# Design review: a nanobody against the endodeoxyribonuclease RusA

The target was the crossover junction endodeoxyribonuclease RusA from Fastidiosibacteraceae.

Target sequence: MQYAFTTDYPPSVNNLYVTTKSGKKCLSKRHVKFRNQLYFDAVEQCGRVIKPITGDAKLIVLLSPPDNRVRDVDNALKSLFDGIKKARMINDDSQIKTLYVRMLAKKRGGSCSVKIKAIGASEHD

Starting nanobody, numbered sequentially along the chain: QVQLQESGGGLVQAGGSLRLSCAGSGRNLSRYAMAWFRQAPGKEREFVSSISSDGSQTVYRDSVKGRFTIARDNAANAVYLQMNSLKPEDTAVYYCAARNRSESSLYWGQGTQVTVSS

Co-folded model of the target and the binder:
Amino acid sequence: MQYAFTTDYPPSVNNLYVTTKSGKKCLSKRHVKFRNQLYFDAVEQCGRVIKPITGDAKLIVLLSPPDNRVRDVDNALKSLFDGIKKARMINDDSQIKTLYVRMLAKKRGGSCSVKIKAIGASEHD
Amino acid sequence: QVQLQESGGGLVQAGGSLRLSCAGSGRNLSRYAMAWFRQAPGKEREFVSSISSDGSQTVYRDSVKGRFTIARDNAANAVYLQMNSLKPEDTAVYYCAARNRSESSLYWGQGTQVTVSS
């Protein structure tokens, strides 16, 4: 089982959560918006309802930033992982056993290419 | 730049039908993939159905397959959700969304309330 799609460049991890008056953390509005965009793109491009990978998974991420500003490659990952989990592509982040991430050349508007697939127990190279 | 306005919500008895409309203004919706999402009180917004920009591909949440039909009418600049065999679990605010990745755009309507009584 696998999913492949392109979505917007994920928002930075900064201010990912906001703290309520009761002390609980909630996802910021900007990151909720990204989560919904990711889900829309995944469903539209895969042409089917998303069902979770239940075992170990490999995740491939290609990031095309919107400009030449200096960016840490990991700043985008937390929002992306949240979006993938909320889209029910996986049940838990611990299922991701292999992660490949590459920062590519800038692209107007930015983009993020995602491939996620199950790892078989008997997989060879 | 795109404004979306939902209509057609209301109160209906279980087993009944409603037809939601989503009217676009500002730009032609034919450039956009369109979707319906819904949100019940205390729950997160969830996907209901989508239709590709050219209308050739539709997707439905499993719990609504066979009961709901999404359609688009580019001449009317509108998208519709026909909801049949409604259940109390379908009670939610329904939101229309328009997406174009080339523009990095996502637009939402204000929502329309659907209430299904038992």

All structures were computed, and every effect on binding was inferred from those models rather than measured.

## 1. A35I and V59M

Binder A35, in CDR1, lay against target F40, while V59, in CDR2, contacted target V43, G47, R48 and V49. The double mutant was predicted to be a far worse binder than the starting design, which remained the running best. No reliable complex emerged. Both replacements added bulk, so crowding at either site was a plausible cause.

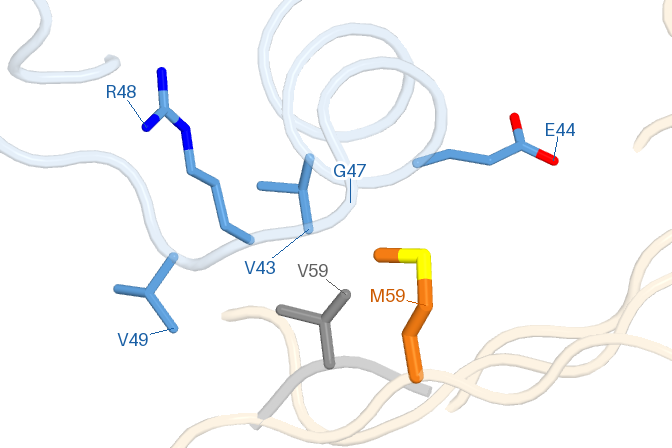
V59M beside target V43, G47, R48 and V49, with the old side chain in gray, the new one in orange and target residues in blue. In every panel, a dashed line is a polar contact in that particular model; the text goes by what most predictions agree on, which may be fewer bonds.

## 2. A33P and Q57P

A33, in CDR1, rested on target F40, and Q57, in CDR2, on target G47. Following these mutations, the nanobody was predicted to bind more strongly, and both were carried forward. P33 reached target F40 and E44, whereas P57 only grazed G47. In CDR3, R101 gained salt bridges to target D41 and E44, and S104 a hydrogen bond to the target G109 backbone. The prolines may have stiffened the loops favorably, though their contributions could not be separated.

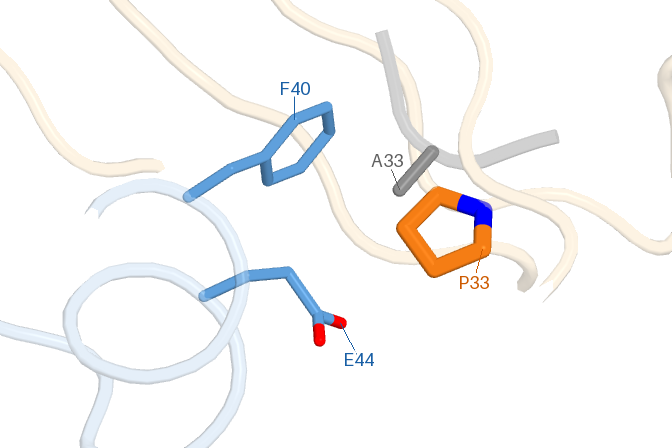
A33P with target F40 and E44.

## 3. P33F and R101E

P33 contacted target F40 and E44, and R101 paired with target D41 and E44. For this variant, the modelled interface bound worse, and the running best stood. The nanobody docked differently, with F33 on target Y39 and F40, and E101 on target N36. Repulsion between the new glutamate and the target's acidic pair could explain the shift, as could the bulk of F33.

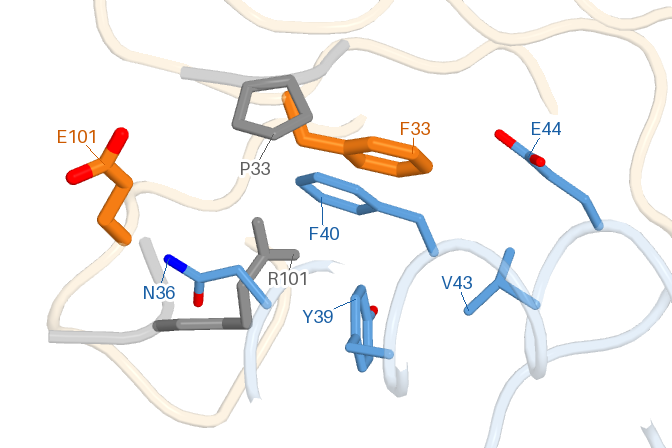
R101E and P33F near target N36, Y39, F40 and E44, with the old binder superposed on the new pose.

## 4. P33F and R99V

This step again replaced P33, along with R99 in CDR3, which formed salt bridges to target D8 and D41 and lay across Q37 and F40. The variant was predicted to be a far worse binder than the running best and was dropped. F33 touched target F40, V43 and E44, but V99 retained only F40. R101 swung from target E44 toward T7 and D8, and S104 lost its hydrogen bond to G109. Removing the charge at 99 probably unsettled CDR3, although F33 may have contributed.

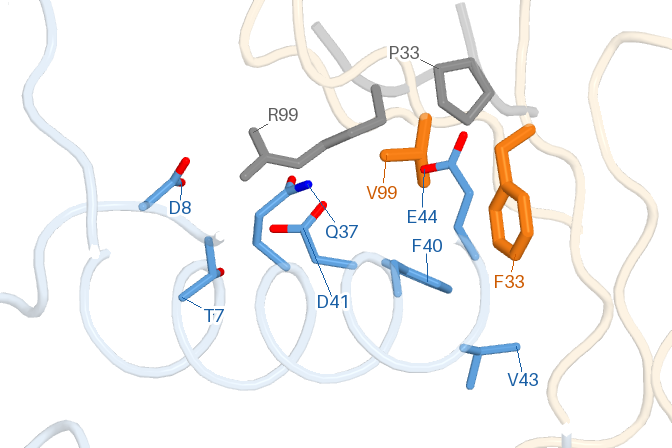
R99V and P33F among target D8, Q37, F40, D41 and E44.

## 5. P33K and M34R

P33 sat against target F40 and E44, and its neighbor M34 only brushed F40. After both mutations, predicted binding was weaker, and neither was kept. K33 formed a salt bridge with target E44 but left F40, and R34 made no stable contact. The binder's own E44 paired with target R88, and its S50 hydrogen-bonded to target E44. However, V59 lost target V43, G47 and R48, suggesting that the new polar contacts did not repay the lost packing. Position 34 also usually faces a nanobody's core, where arginine fits poorly.

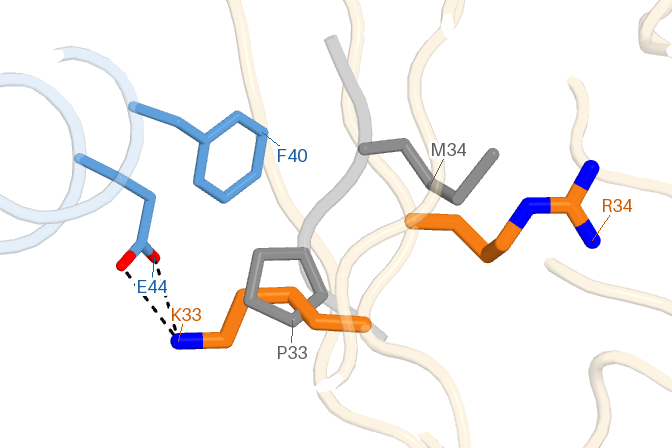
P33K and M34R with target F40 and E44.

## 6. R101Y, S102A and L106T

In CDR3, R101 bridged to target D41 and E44, S102 grazed target R108, and L106 covered target N36, Q37 and F40. The modelled interface bound about as well as before, so the running best was unchanged. Y101 hydrogen-bonded to target D41, E44 and Q45, T106 hydrogen-bonded to Q37, and A102 had no lasting contact. Binder A97, R99 and S104 gained some packing. Together these apparently offset the lost interactions, so a positive charge at 101 was not indispensable.

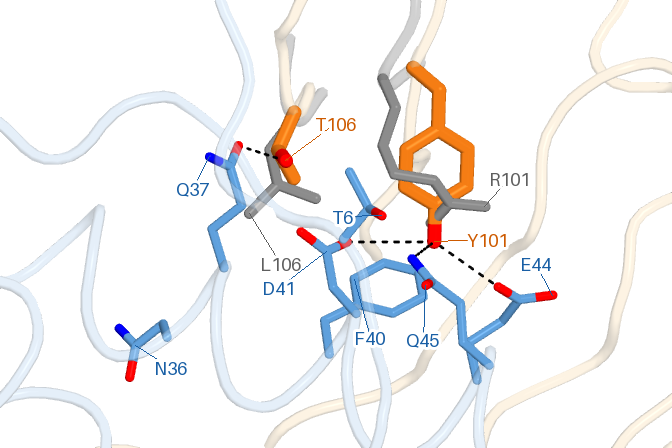
R101Y and L106T near target N36, Q37, D41, E44 and Q45.

## 7. A97V and L106I

A97, at the base of CDR3, scarcely reached target F40, while L106 contacted target N36, Q37 and F40. This variant was predicted to be a better binder and became the running best. V97 now packed against F40, and I106 kept only Q37. Binder F37 gained contact with target N36, binder E44 a salt bridge to target R35, and S104 packing against G109. Valine plausibly filled a small gap beside the aromatic ring, but neither mutation was tested alone.

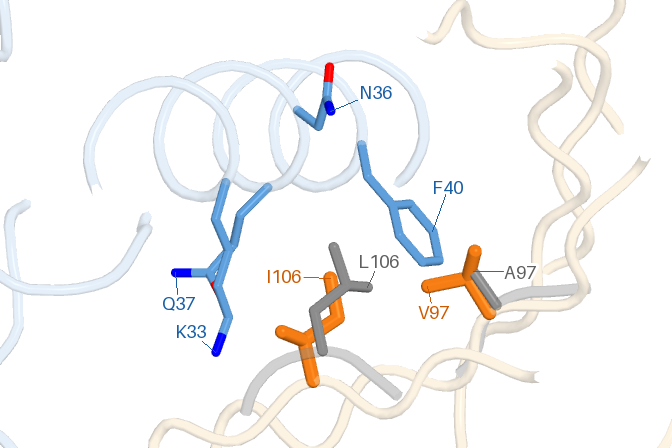
L106I and A97V beside target N36, Q37 and F40.

## 8. R99H and R101L

R99 formed salt bridges with target D8 and D41, and R101 with target D41 and E44. Following these mutations, the nanobody was expected to bind far more weakly, and both were discarded. The model found no dependable pose. Histidine is shorter than arginine and mostly neutral, and leucine is nonpolar, so the acidic patch was probably left without suitable partners.

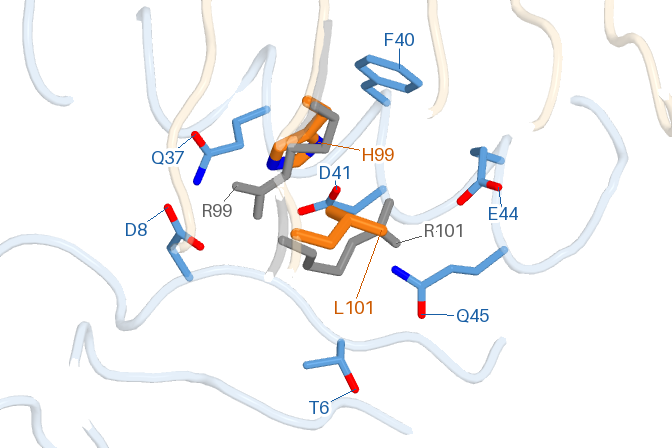
R99H and R101L near target D8, D41 and E44, with the variant superposed on the earlier design's pose.

## 9. R99Q and I106Q

R99 spanned target D8, Q37, F40 and D41, and I106 leaned on Q37. For this variant, the interface was predicted to bind far worse, leaving the running best in place. No trustworthy complex was obtained. Glutamine can donate hydrogen bonds but lacks arginine's charge and reach, which likely mattered at 99. The effect of Q106 remained unresolved.

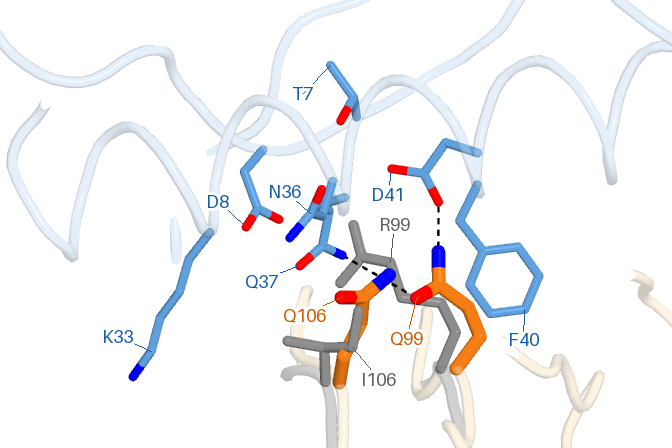
R99Q and I106Q with target D8, Q37, F40 and D41.

## 10. R99Y, S104H and I106T

R99 paired with target D8 and D41, S104 hydrogen-bonded to the backbone of target G109 and G110, and I106 touched target Q37. The triple mutant was predicted to be a far worse binder and was set aside. Its placement on the target was uncertain. Threonine at 106 had been tolerated in step 6, making the lost arginine or a bulky histidine against the glycine loop the likelier cause.

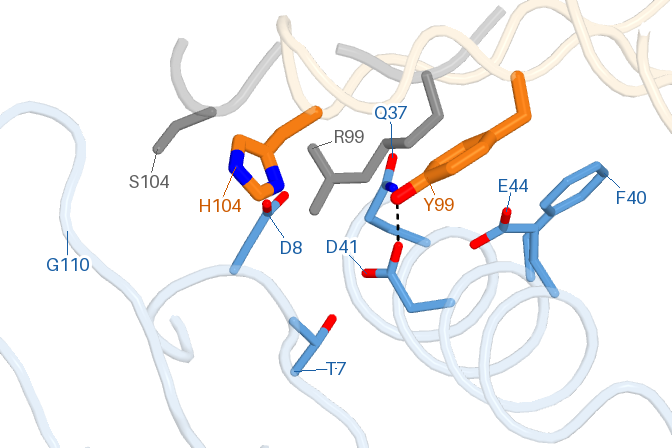
R99Y and S104H near target D8, F40, D41 and G110.

## 11. R31T, S52T and S105R

Neither R31 in CDR1 nor S105 in CDR3 made steady contact with the target, and S52 in CDR2 just reached target E44. With these mutations, predicted binding was stronger, and all three entered the running best. T52 packed against target E44, while T31 and R105 still had no stable partners. Threonine's extra methyl group offered a possible explanation, but indirect effects from the other two could not be excluded.

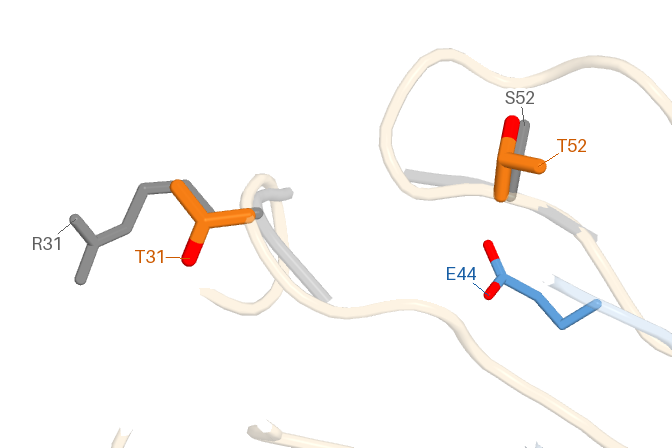
S52T and R31T with target E44.

## 12. I51T, T52D and R99N

In CDR2, I51 skimmed target E44 and T52 rested against it, while R99 bridged target D8 and D41. The interface of this variant was predicted to bind far worse, and it was not kept. No convincing pose was found. Adding a negative charge beside target E44 and removing a positive one from the aspartates both probably worked against this acidic surface.

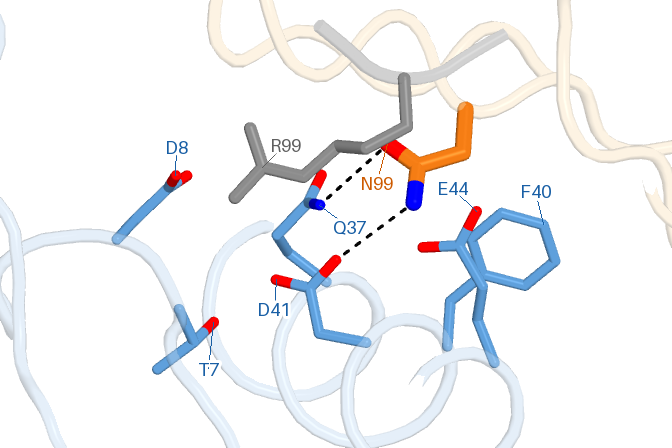
R99N among target D8, Q37, F40 and D41.

## 13. T52Q and S104T

T52 contacted target E44, and S104 hydrogen-bonded to the backbone of target G109 and G110. The variant was predicted to be a far worse binder than the running best, which was retained. Q52 added hydrogen bonds to target E44, including its backbone, but T104 merely touched G109, without serine's hydrogen bonds. Binder D62 also lost its salt bridge to target K51, S50 its contact with F40, and R101 its packing on D41. Either larger side chain may have nudged the nanobody out of its close fit.

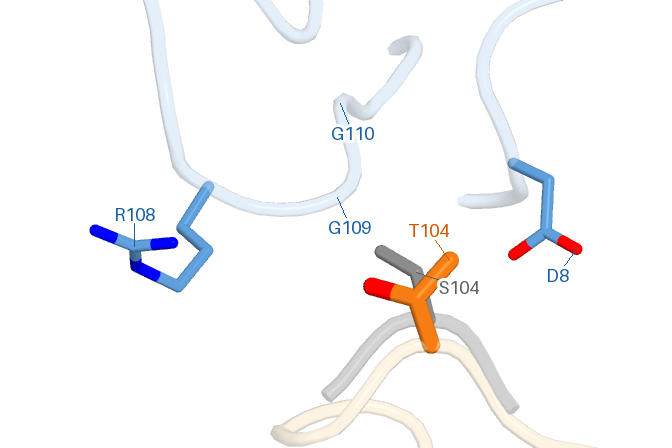
S104T beside target R108, G109 and G110.

## 14. S50H, T52Y and V97I

S50, in CDR2, and V97 both lay against target F40, with T52 on target E44. Following these mutations, the nanobody was expected to bind far more weakly, and none was adopted. The complex could not be modelled with confidence. All three side chains grew, probably overfilling the space around the target helix.

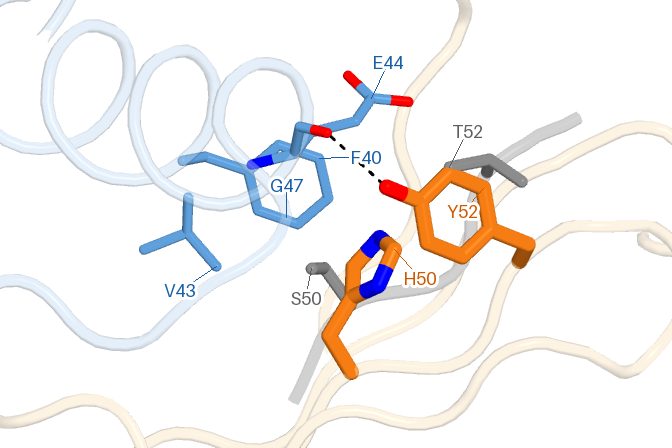
S50H and T52Y near target F40, V43 and E44.

## 15. S50N and R99Y

S50 and R99 both touched target F40, and R99 also paired with target D8 and D41. For this variant, predicted binding was far worse, so the running best held. There was no reliable pose from which to read contacts. As in step 10, tyrosine could not supply the salt bridges, a likely cause, though N50 may also have crowded F40.

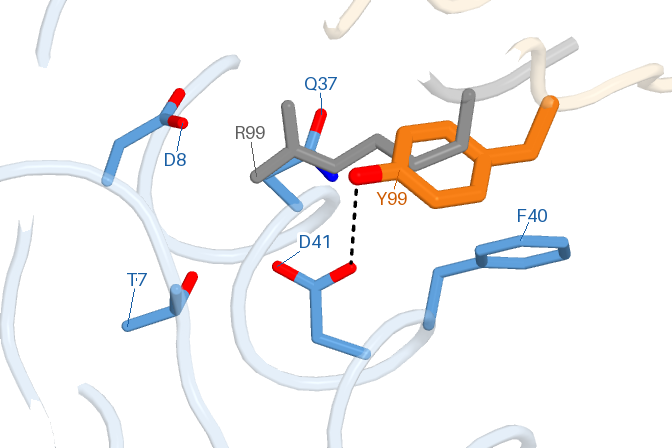
R99Y with target D8, Q37, F40 and D41.

## 16. I51T and V59L

I51 had only marginal contact with target E44, while V59 nestled against target V43, G47, R48 and V49. The variant was predicted to be a far worse binder and was dropped. T51 had no steady contact, and L59 kept only V43 and G47. Binder D62 lost target K51, S50 lost F40, and R99 lost Q37. Like methionine in step 1, leucine may have been too long for this site, or T51 may have disturbed the core beneath CDR2.

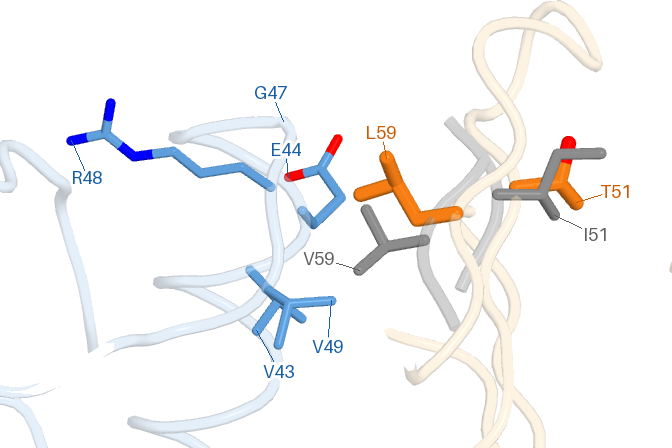
V59L and I51T near target V43, E44, G47, R48 and V49.

## The best design and what the target wants

The best design came from step 11 and carried R31T, A33P, S52T, Q57P, A97V, S105R and L106I. Its interface was modelled with confidence, and it was predicted to bind far better than the starting nanobody.

Final sequence: QVQLQESGGGLVQAGGSLRLSCAGSGRNLSTYPMAWFRQAPGKEREFVSSITSDGSPTVYRDSVKGRFTIARDNAANAVYLQMNSLKPEDTAVYYCVARNRSESRIYWGQGTQVTVSS

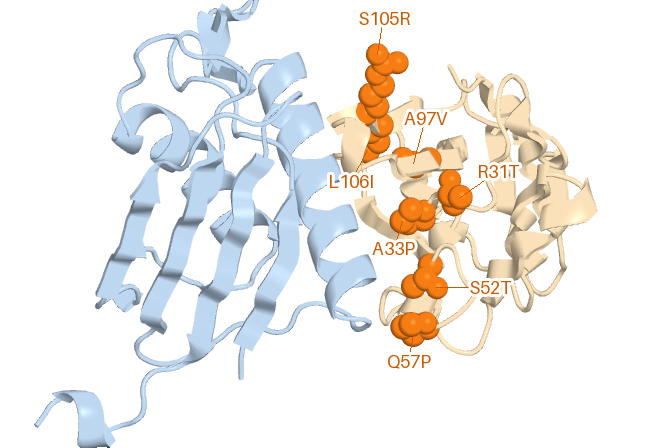
The final complex, with the target in pale blue, the binder in pale orange and side chains that differ from the start as orange spheres.

The predictions favored compact side chains around target F40: binder P33, A35, S50 and V97, alongside framework F37. Binder T52 suited target E44, and V59 the patch formed by target V43, G47, R48 and V49. Binder F47 covered target Y39 and V43, I106 met Q37, and W108 met N36.

The acidic patch favored arginine at binder 99, paired with target D8 and D41. Every variant lacking it was predicted to bind far worse, although each carried other mutations. Position 101 was more forgiving, accepting arginine or, in one combination, a hydrogen-bonding tyrosine toward target D41, E44 and Q45. Serine at 104 suited the backbone of target G109 and G110. Binder D62 and E44 added salt bridges to target K51 and K86, respectively.

With the caution that all mutations were tested in groups, the predictions favored keeping R99 and I51, avoiding acidic residues at 52 and 101, and not exceeding the final design's side-chain size at 33, 35, 50, 52, 59, 97 and 104.